# An antibody Fv against a transcriptional repressor from unclassified Chloroflexota

One arginine, projecting from a helix of the target, meets both the heavy chain (HC) and the light chain (LC) of the starting antibody. Other arginines and some nonpolar side chains surround it. The target is a transcriptional repressor from unclassified Chloroflexota, possibly a single domain of the protein. All structures here are computer models, and every effect on binding is predicted from them rather than measured.

Target sequence: MGQGQETPEDELRSAGLRVTEQRARVLEIIHSRGPHLGAEEIYAAAREDDADVSLATVYRTMRALRRAGLVELRFFGPDHTHEHYEATGGPEHYHFTCKRCGRVSEFETPVIERLREDLARRNRWDIRQAFFSLEGVCADCASGAEG

Starting design: VH: QVQLQQSGPGLVKPSGTLSLTCAVSGASISSGAEWSWVRQSPGRGLEWIGGIFHSGNTFYSPSLKSRVTMSVDQPKNQFSLHLTSVTAADTAVYYCAREFYGGDYWGQGTLVTVSS VL: DIQLTQSPSSLSVSVGDRVTITCRASQAIDNLVAWYQQKPGKAPKLLLYALNRLASGVPSRFSGSGSGTDFTLTISSLQPEDFATYYCQHDDLLIFFGGGTKVEIK

In silico complex, binder last:
Amino acid sequence: MGQGQETPEDELRSAGLRVTEQRARVLEIIHSRGPHLGAEEIYAAAREDDADVSLATVYRTMRALRRAGLVELRFFGPDHTHEHYEATGGPEHYHFTCKRCGRVSEFETPVIERLREDLARRNRWDIRQAFFSLEGVCADCASGAEG
Amino acid sequence: QVQLQQSGPGLVKPSGTLSLTCAVSGASISSGAEWSWVRQSPGRGLEWIGGIFHSGNTFYSPSLKSRVTMSVDQPKNQFSLHLTSVTAADTAVYYCAREFYGGDYWGQGTLVTVSS
Amino acid sequence: DIQLTQSPSSLSVSVGDRVTITCRASQAIDNLVAWYQQKPGKAPKLLLYALNRLASGVPSRFSGSGSGTDFTLTISSLQPEDFATYYCQHDDLLIFFGGGTKVEIK
Repeated sequence: MGQGQETPEDELRSAGLRVTEQRARVLEIIHSRGPHLGAEEIYAAAREDDADVSLATVYRTMRALRRAGLVELRFFGPDHTHEHYEATGGPEHYHFTCKRCGRVSEFETPVIERLREDLARRNRWDIRQAFFSLEGVCADCASGAEG
Repeated sequence: QVQLQQSGPGLVKPSGTLSLTCAVSGASISSGAEWSWVRQSPGRGLEWIGGIFHSGNTFYSPSLKSRVTMSVDQPKNQFSLHLTSVTAADTAVYYCAREFYGGDYWGQGTLVTVSS
Repeated sequence: DIQLTQSPSSLSVSVGDRVTITCRASQAIDNLVAWYQQKPGKAPKLLLYALNRLASGVPSRFSGSGSGTDFTLTISSLQPEDFATYYCQHDDLLIFFGGGTKVEIK
């Protein structure tokens, strides 16, 4: 949540969006509750303040924020079917899923960013998004959970 | 590449039900995006019908809400439109569509004619 | 309901011309305005979203501007492949389209 920098209301204005209580609240939830929120988690948090909000309205709000560039949609999980919403402006994050315990770990690497740049240049692609995830056995499960 | 392939009958009798299916390839329908139906006719121009999310949640145009139902079949990676009690005013080219990160994907369009 | 009125409904222009198409909303709206291009027999294609962001593969001669009730699509130097009908859209809780502007090559 804004550490004295920019409020959700200021972000909305800078993006050219009308400021509504719902838009500001959803954006605040995404900032304050960390990355990896699904739409239903955002809905549950929004209902803490407004019991009348609907899931459909949350989806439409997320669509508005995403089209304005304030949030990004990311995918993870064993079959890439889980979606998360994250505030725009963070570095690209990728996911490792442990097959033993189910823990999902987040990582960044300049190697993947260099790959995206090289492929875009060589193929003249406009690469808007990359999906990359790893599956395996985490260090905790590999070091002590053999059994 | 994401592709949307439409299927369904192009002729429907008055008072019947218009039913169309959009099959998605190159992406999972569980991506969290809204999957939409839009129609286009000479008298009404482009008209958004509604959208559905992989969870089954829907949001419909108020003017059509009483007659429209949409559904998702996750195992088949498809979504469908049903419009009941059709009249000649429902004759249009129907498109399925999906927004994706500063781009859009559209089905090929299906002309549906409502005629006896 | 928000009504989007496009003007002109059609125009005849030459290759190289600067083309301006307007979209007026019946009440003030935010910058969630998009523009679509449609050629005969084809689905609409997204050109611009969120007022002025170019969609993938769209050349920089297309630009968008506006605020409040008045929004504009500009093609800085018309190319032969730009002959089409153009639609504005506002995307909020409900989705509304303008009536379209047909751009014909003179």

That arginine is target R60. Residues are numbered sequentially along each chain, not by an antibody scheme. Each trial mutates the running best and is compared with it.

## CDR-L1 and the flanking contacts of CDR-H3

The first trial, LC D30M in CDR-L1, is expected to give a weaker binder. The aspartate rests against target L17 and R18 and forms salt bridges with R18 and R23, whereas the methionine variant cannot be placed reliably. Methionine could offer nonpolar packing but has no charge to pair with the arginines, which probably explains the loss. The starting design stays.

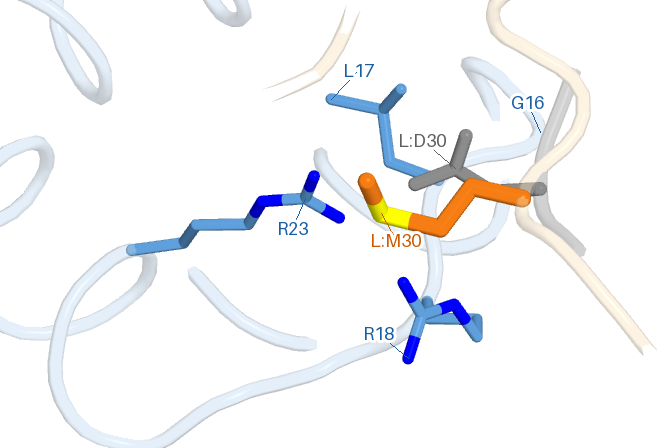
LC D30M, overlaid on the earlier pose near target G16, L17, R18 and R23, with the old side chain gray, the new one orange and target residues blue. Here and below, any dashes link polar atoms that lie close in one sampled model; the text goes by what most predictions agree on, which may be fewer bonds.

With HC Y101V + LC Y49L, the design is expected to be a stronger binder. In CDR-H3, the tyrosine packs against target L73 and hydrogen-bonds to its backbone, while the valine lies against R66 instead. In the LC framework, leucine settles against target R67, which the tyrosine only grazes. Hydrogen bonds also appear from LC D30 to the backbone of target R18, and from LC R53 to that of R66 and R67. Smaller side chains may let the antibody sit closer, though neither mutation can be credited alone. Both are carried forward.

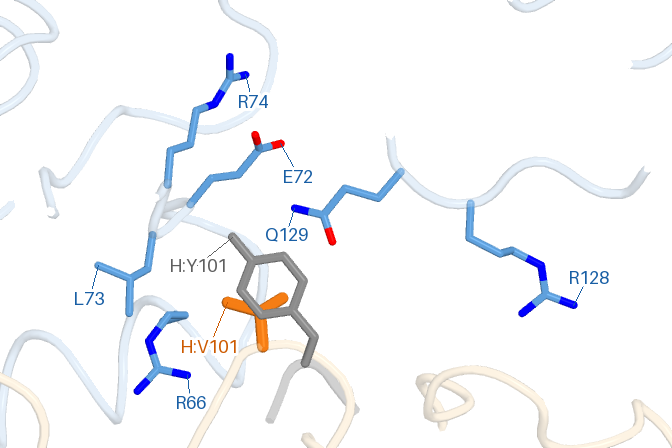
HC Y101V beside target R66, E72, L73, R74, R128 and Q129.

Shortening a CDR-L1 side chain through LC L32V yields what should be a weaker binder. Leucine covers target L17 and A64, and with valine the model finds no dependable arrangement. Valine is still nonpolar but may be too short to span this patch, so leucine is retained.

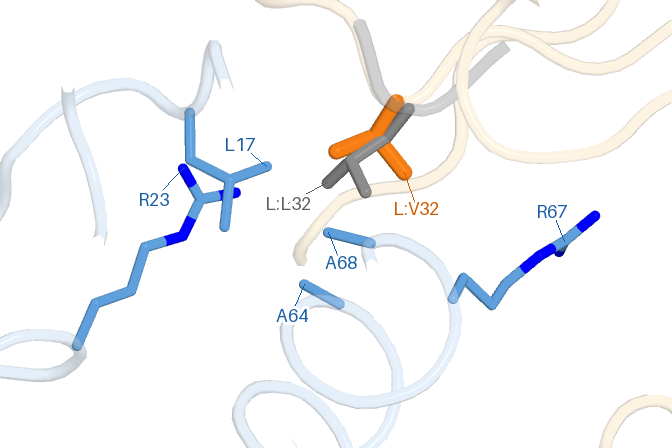
LC L32V among target L17, R23, A64, R67 and A68.

Next door, LC N31D is also expected to make a weaker binder and is dropped. Asparagine lies against target G16, the two joined by a hydrogen bond between their backbones, and the variant's position is uncertain. Aspartate could make the same bond, so the contacts do not explain the result. A negative charge beside the target's backbone carbonyls may be unfavorable.

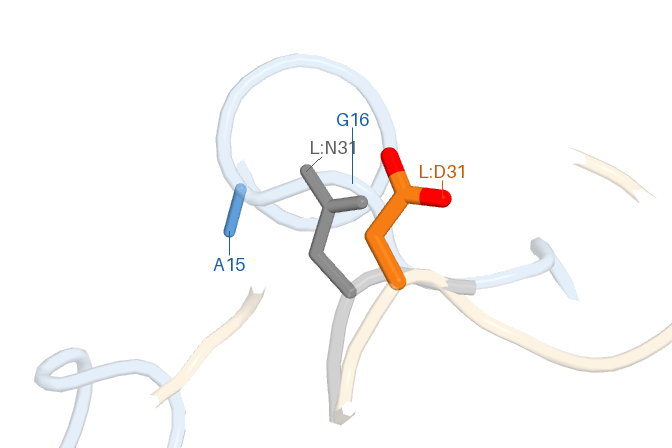
LC N31D next to target A15 and G16.

## The arginine-bearing helix and its surroundings

A much weaker binder is expected from HC S28T + HC E99K. The CDR-H1 serine touches target T81, and the CDR-H3 glutamate forms salt bridges with R63 and R67. The variant has no trustworthy placement. Putting lysine among arginines is the likelier cause, although the threonine's share is unknown. Neither is kept.

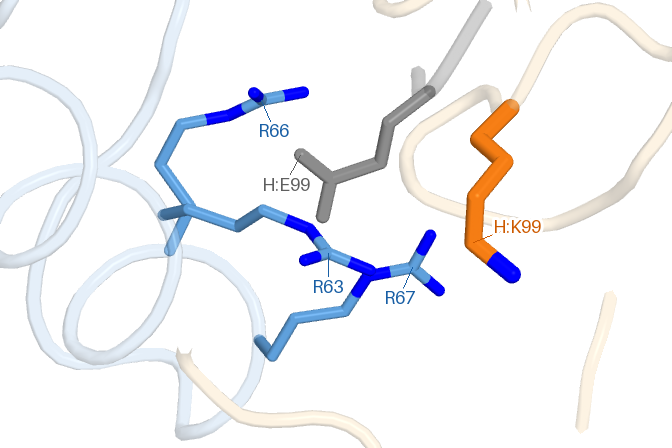
HC E99K facing target R63, R66 and R67.

HC E99D + LC R53E is likewise expected to be a far weaker binder, and the running best stands. Aspartate keeps the negative charge at HC 99 but may not reach target R63 and R67. In CDR-L2, arginine donates hydrogen bonds to the backbone of target R66 and R67, which a glutamate side chain cannot do. No reliable complex emerges, and either mutation could be responsible.

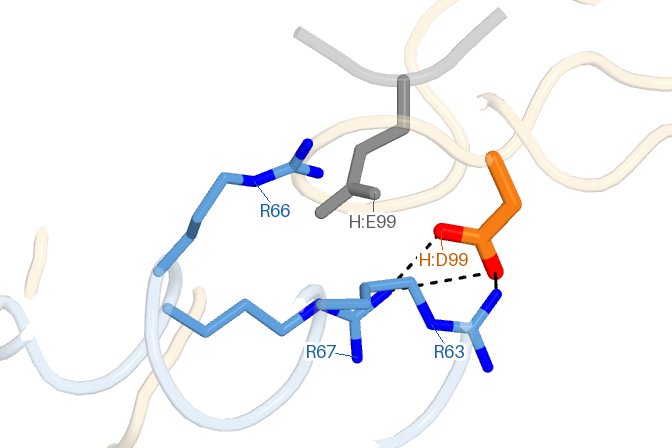
HC E99D near target R63, R66 and R67.

The mutation LC L32W gives a design expected to be a much weaker binder, so it is discarded. Where leucine fits against target L17 and A64, tryptophan leaves the binding mode unresolved. Together with the valine result, this suggests a nonpolar patch with little tolerance for side chains either smaller or larger than leucine.

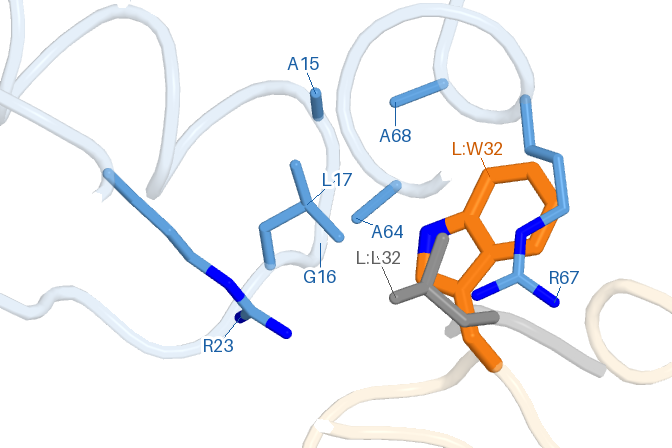
LC L32W among target A15, G16, L17, R23, A64, R67 and A68.

Combining HC F53Y + LC I95F produces what is expected to be a stronger binder. The CDR-H2 ring packs against target Y59 and R60 both before and after gaining its hydroxyl. In CDR-L3, isoleucine brushes target R60 and R63, and phenylalanine makes no consistent target contact in this model. These contacts leave the gain unexplained. The pair joins the running best.

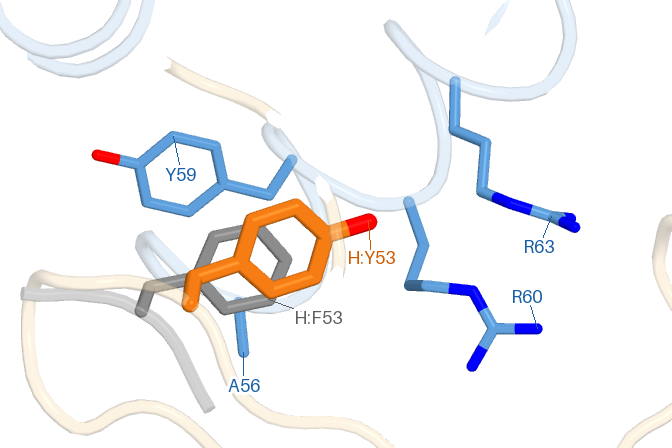
HC F53Y beside target A56, Y59, R60 and R63.

For LC A34M + LC R53Y, the expectation is a far weaker binder, and neither mutation is adopted. The CDR-L1 alanine just reaches target R67, while LC R53 bonds to the backbone of R66 and R67 and rests on A68. The variant cannot be positioned with confidence. Methionine may crowd target R67, and tyrosine, like glutamate earlier, may fail to reproduce the arginine's hydrogen bonds.

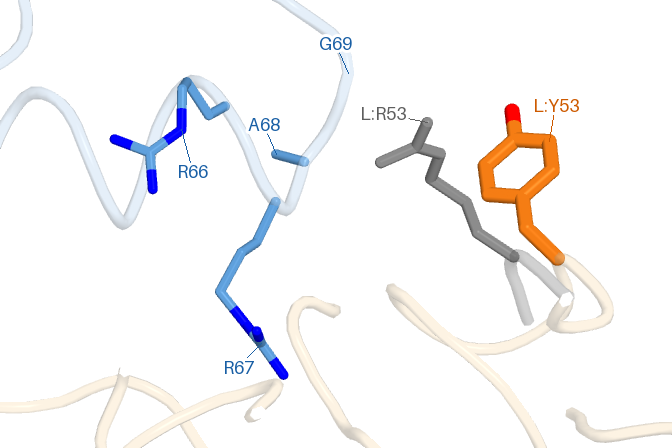
LC R53Y, overlaid on the earlier pose near target R66, R67, A68 and G69.

HC S30A + LC D30I is expected to be a much weaker binder as well, and is set aside. The CDR-H1 serine makes only a glancing contact with target E83, but the aspartate holds a salt bridge to R23 and a hydrogen bond to the backbone of R18. No convincing placement is found for the variant. Isoleucine can make neither bond, which fits the methionine result without ruling out a cost from the alanine.

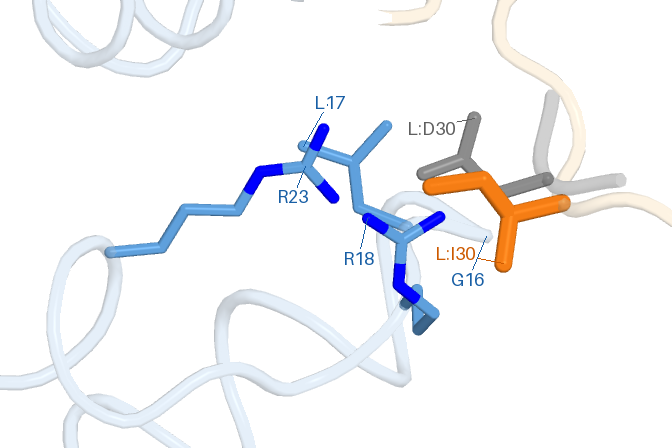
LC D30I, overlaid on the earlier pose near target G16, L17, R18 and R23.

## CDR-H1, the target's strands and CDR-L3

On its own, HC A33F makes the design one that is expected to be a stronger binder. Alanine at this CDR-H1 position has no regular target partner, whereas phenylalanine packs against R66 in the helix and L73 and F75 in a strand. The ring plausibly buries nonpolar surface that alanine cannot reach. It becomes part of the running best.

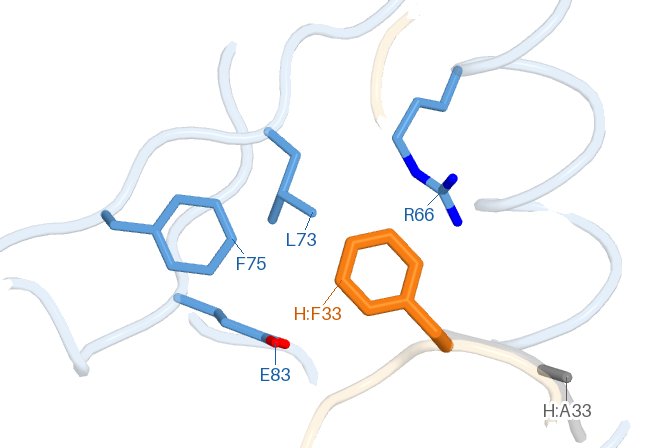
HC A33F with target R66, L73, F75 and E83.

A weaker binder is expected after HC F100M + LC F95I, so both phenylalanines stay. The CDR-H3 ring lies against target E108, while methionine only skims R67. In the running best, LC F95 now packs against target R60 and R63, and returning to isoleucine leaves just a light touch. HC F33 also loses its packing on target R66, and HC E99 its salt bridge with R67. The rings may support neighboring contacts, but their effects are not separated.

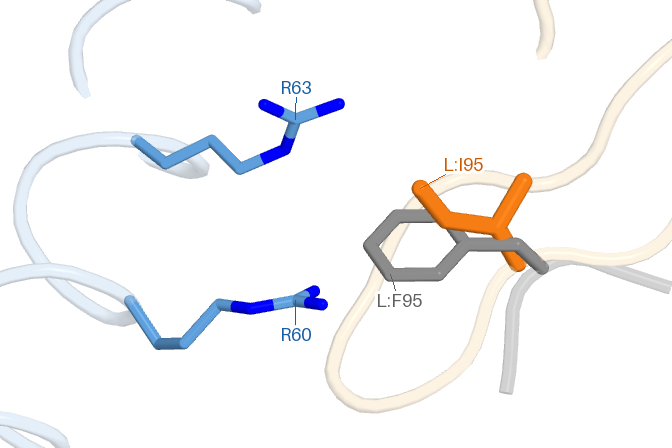
LC F95I beside target R60 and R63.

The pair HC S31F + LC D92S is expected to give a weaker binder and is not retained. In CDR-H1, phenylalanine trades a faint contact with target E83 for packing on F75. In CDR-L3, serine gives up the salt bridge to target R23 and merely brushes R60, while LC A50 loses contact with A68. These losses may outweigh the added aromatic packing.

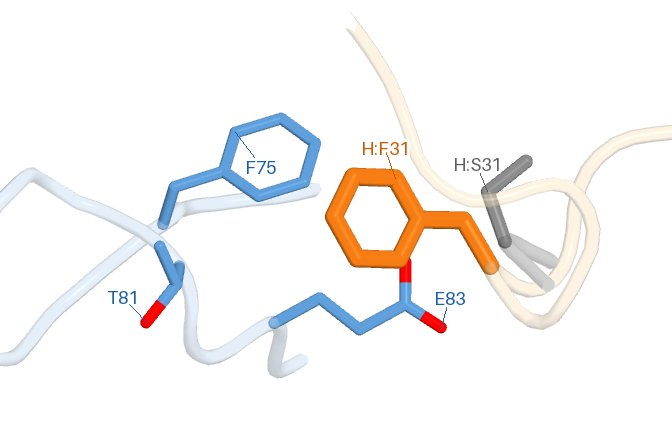
HC S31F near target F75, T81 and E83.

With HC G32H + HC V101S, a weaker binder is again expected, leaving the running best unchanged. The CDR-H1 glycine hydrogen-bonds through its backbone to target E83, and histidine replaces that bond with packing. The CDR-H3 valine has no persistent target contact by this stage, and serine only grazes R66. Although HC N57 gains contact with target L55, this may not make up for the lost hydrogen bond.

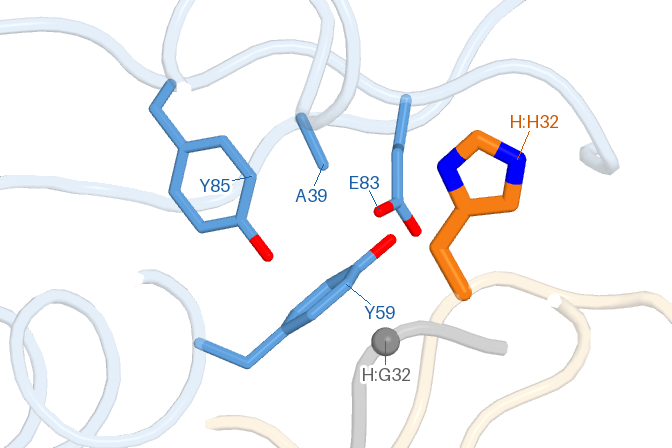
HC G32H among target A39, Y59, E83 and Y85.

## CDR-H2 and the LC loops

HC F59T + LC N31Y is expected to be a far weaker binder and is rejected. The CDR-H2 phenylalanine covers target A56 and R60, and the CDR-L1 asparagine sits against G16. The variant settles into no reliable orientation. Threonine offers much less packing surface, and tyrosine, like aspartate before it, may be a poor fit so close to the target's backbone.

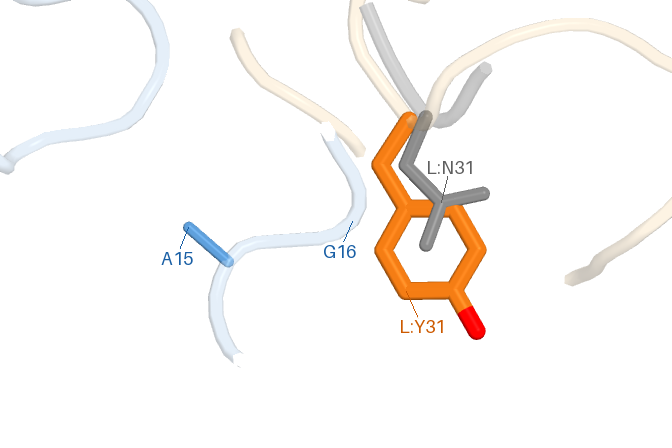
LC N31Y next to target A15 and G16.

Replacing two aspartates through LC D30W + LC D91Q leads to what should be a much weaker binder, and both aspartates are kept. LC D30 pairs with target R23, and LC D91 in CDR-L3 forms salt bridges with R63 and R67. The variant's placement is unresolved. Removing negative charge opposite these arginines is a plausible cause, though tryptophan's bulk may contribute.

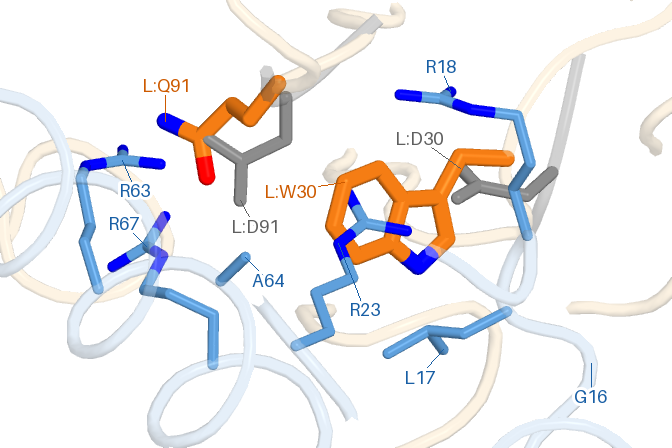
LC D30W + LC D91Q, overlaid on the earlier pose near target G16, L17, R18, R23, R63, A64 and R67.

## The overall best design

The best design carries HC A33F + HC F53Y + HC Y101V + LC Y49L + LC I95F. It is expected to be a far stronger binder than the start, although its interface is modelled with only moderate confidence.

Final design: VH: QVQLQQSGPGLVKPSGTLSLTCAVSGASISSGFEWSWVRQSPGRGLEWIGGIYHSGNTFYSPSLKSRVTMSVDQPKNQFSLHLTSVTAADTAVYYCAREFVGGDYWGQGTLVTVSS VL: DIQLTQSPSSLSVSVGDRVTITCRASQAIDNLVAWYQQKPGKAPKLLLLALNRLASGVPSRFSGSGSGTDFTLTISSLQPEDFATYYCQHDDLLFFFGGGTKVEIK

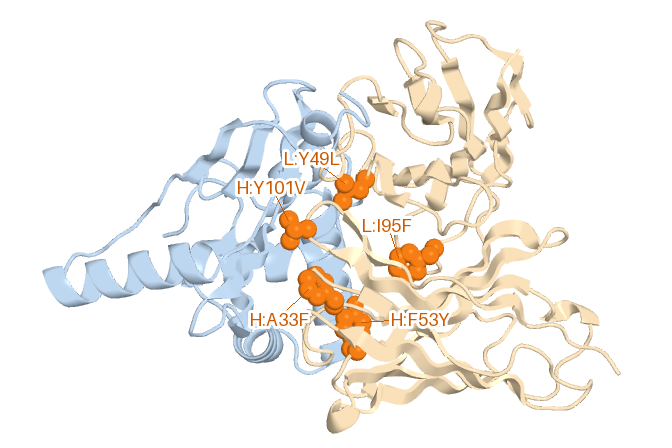
The final complex, with the target pale blue, the binder pale orange and side chains that differ from the start as orange spheres.

## What the target asks of a binder

The predictions favor acidic side chains facing the target's arginines: LC D30 and D92 at R23, LC D91 at R63 and R67, and HC E99 at R66 and R67. The untested HC E34 similarly pairs with target R60. Where the target offers backbone instead, they favor retaining LC N31 at G16, LC R53 at R66 and R67, and HC G32, whose own backbone bonds to E83.

Nonpolar packing completes the site. The best-isolated preferences are leucine at LC 32, over target L17 and A64, and phenylalanine at HC 33, over R66, L73 and F75. Aromatic rings at HC 53, HC 59, HC 100 and LC 95, and the smaller HC V101 and LC L49, are supported only by paired mutations.

The predictions argue against neutralizing or reversing the acidic positions, resizing LC L32, and adding negative charge merely because the site is rich in arginine. They favor charges that meet a specific partner, with added bulk where nonpolar surface lies uncovered.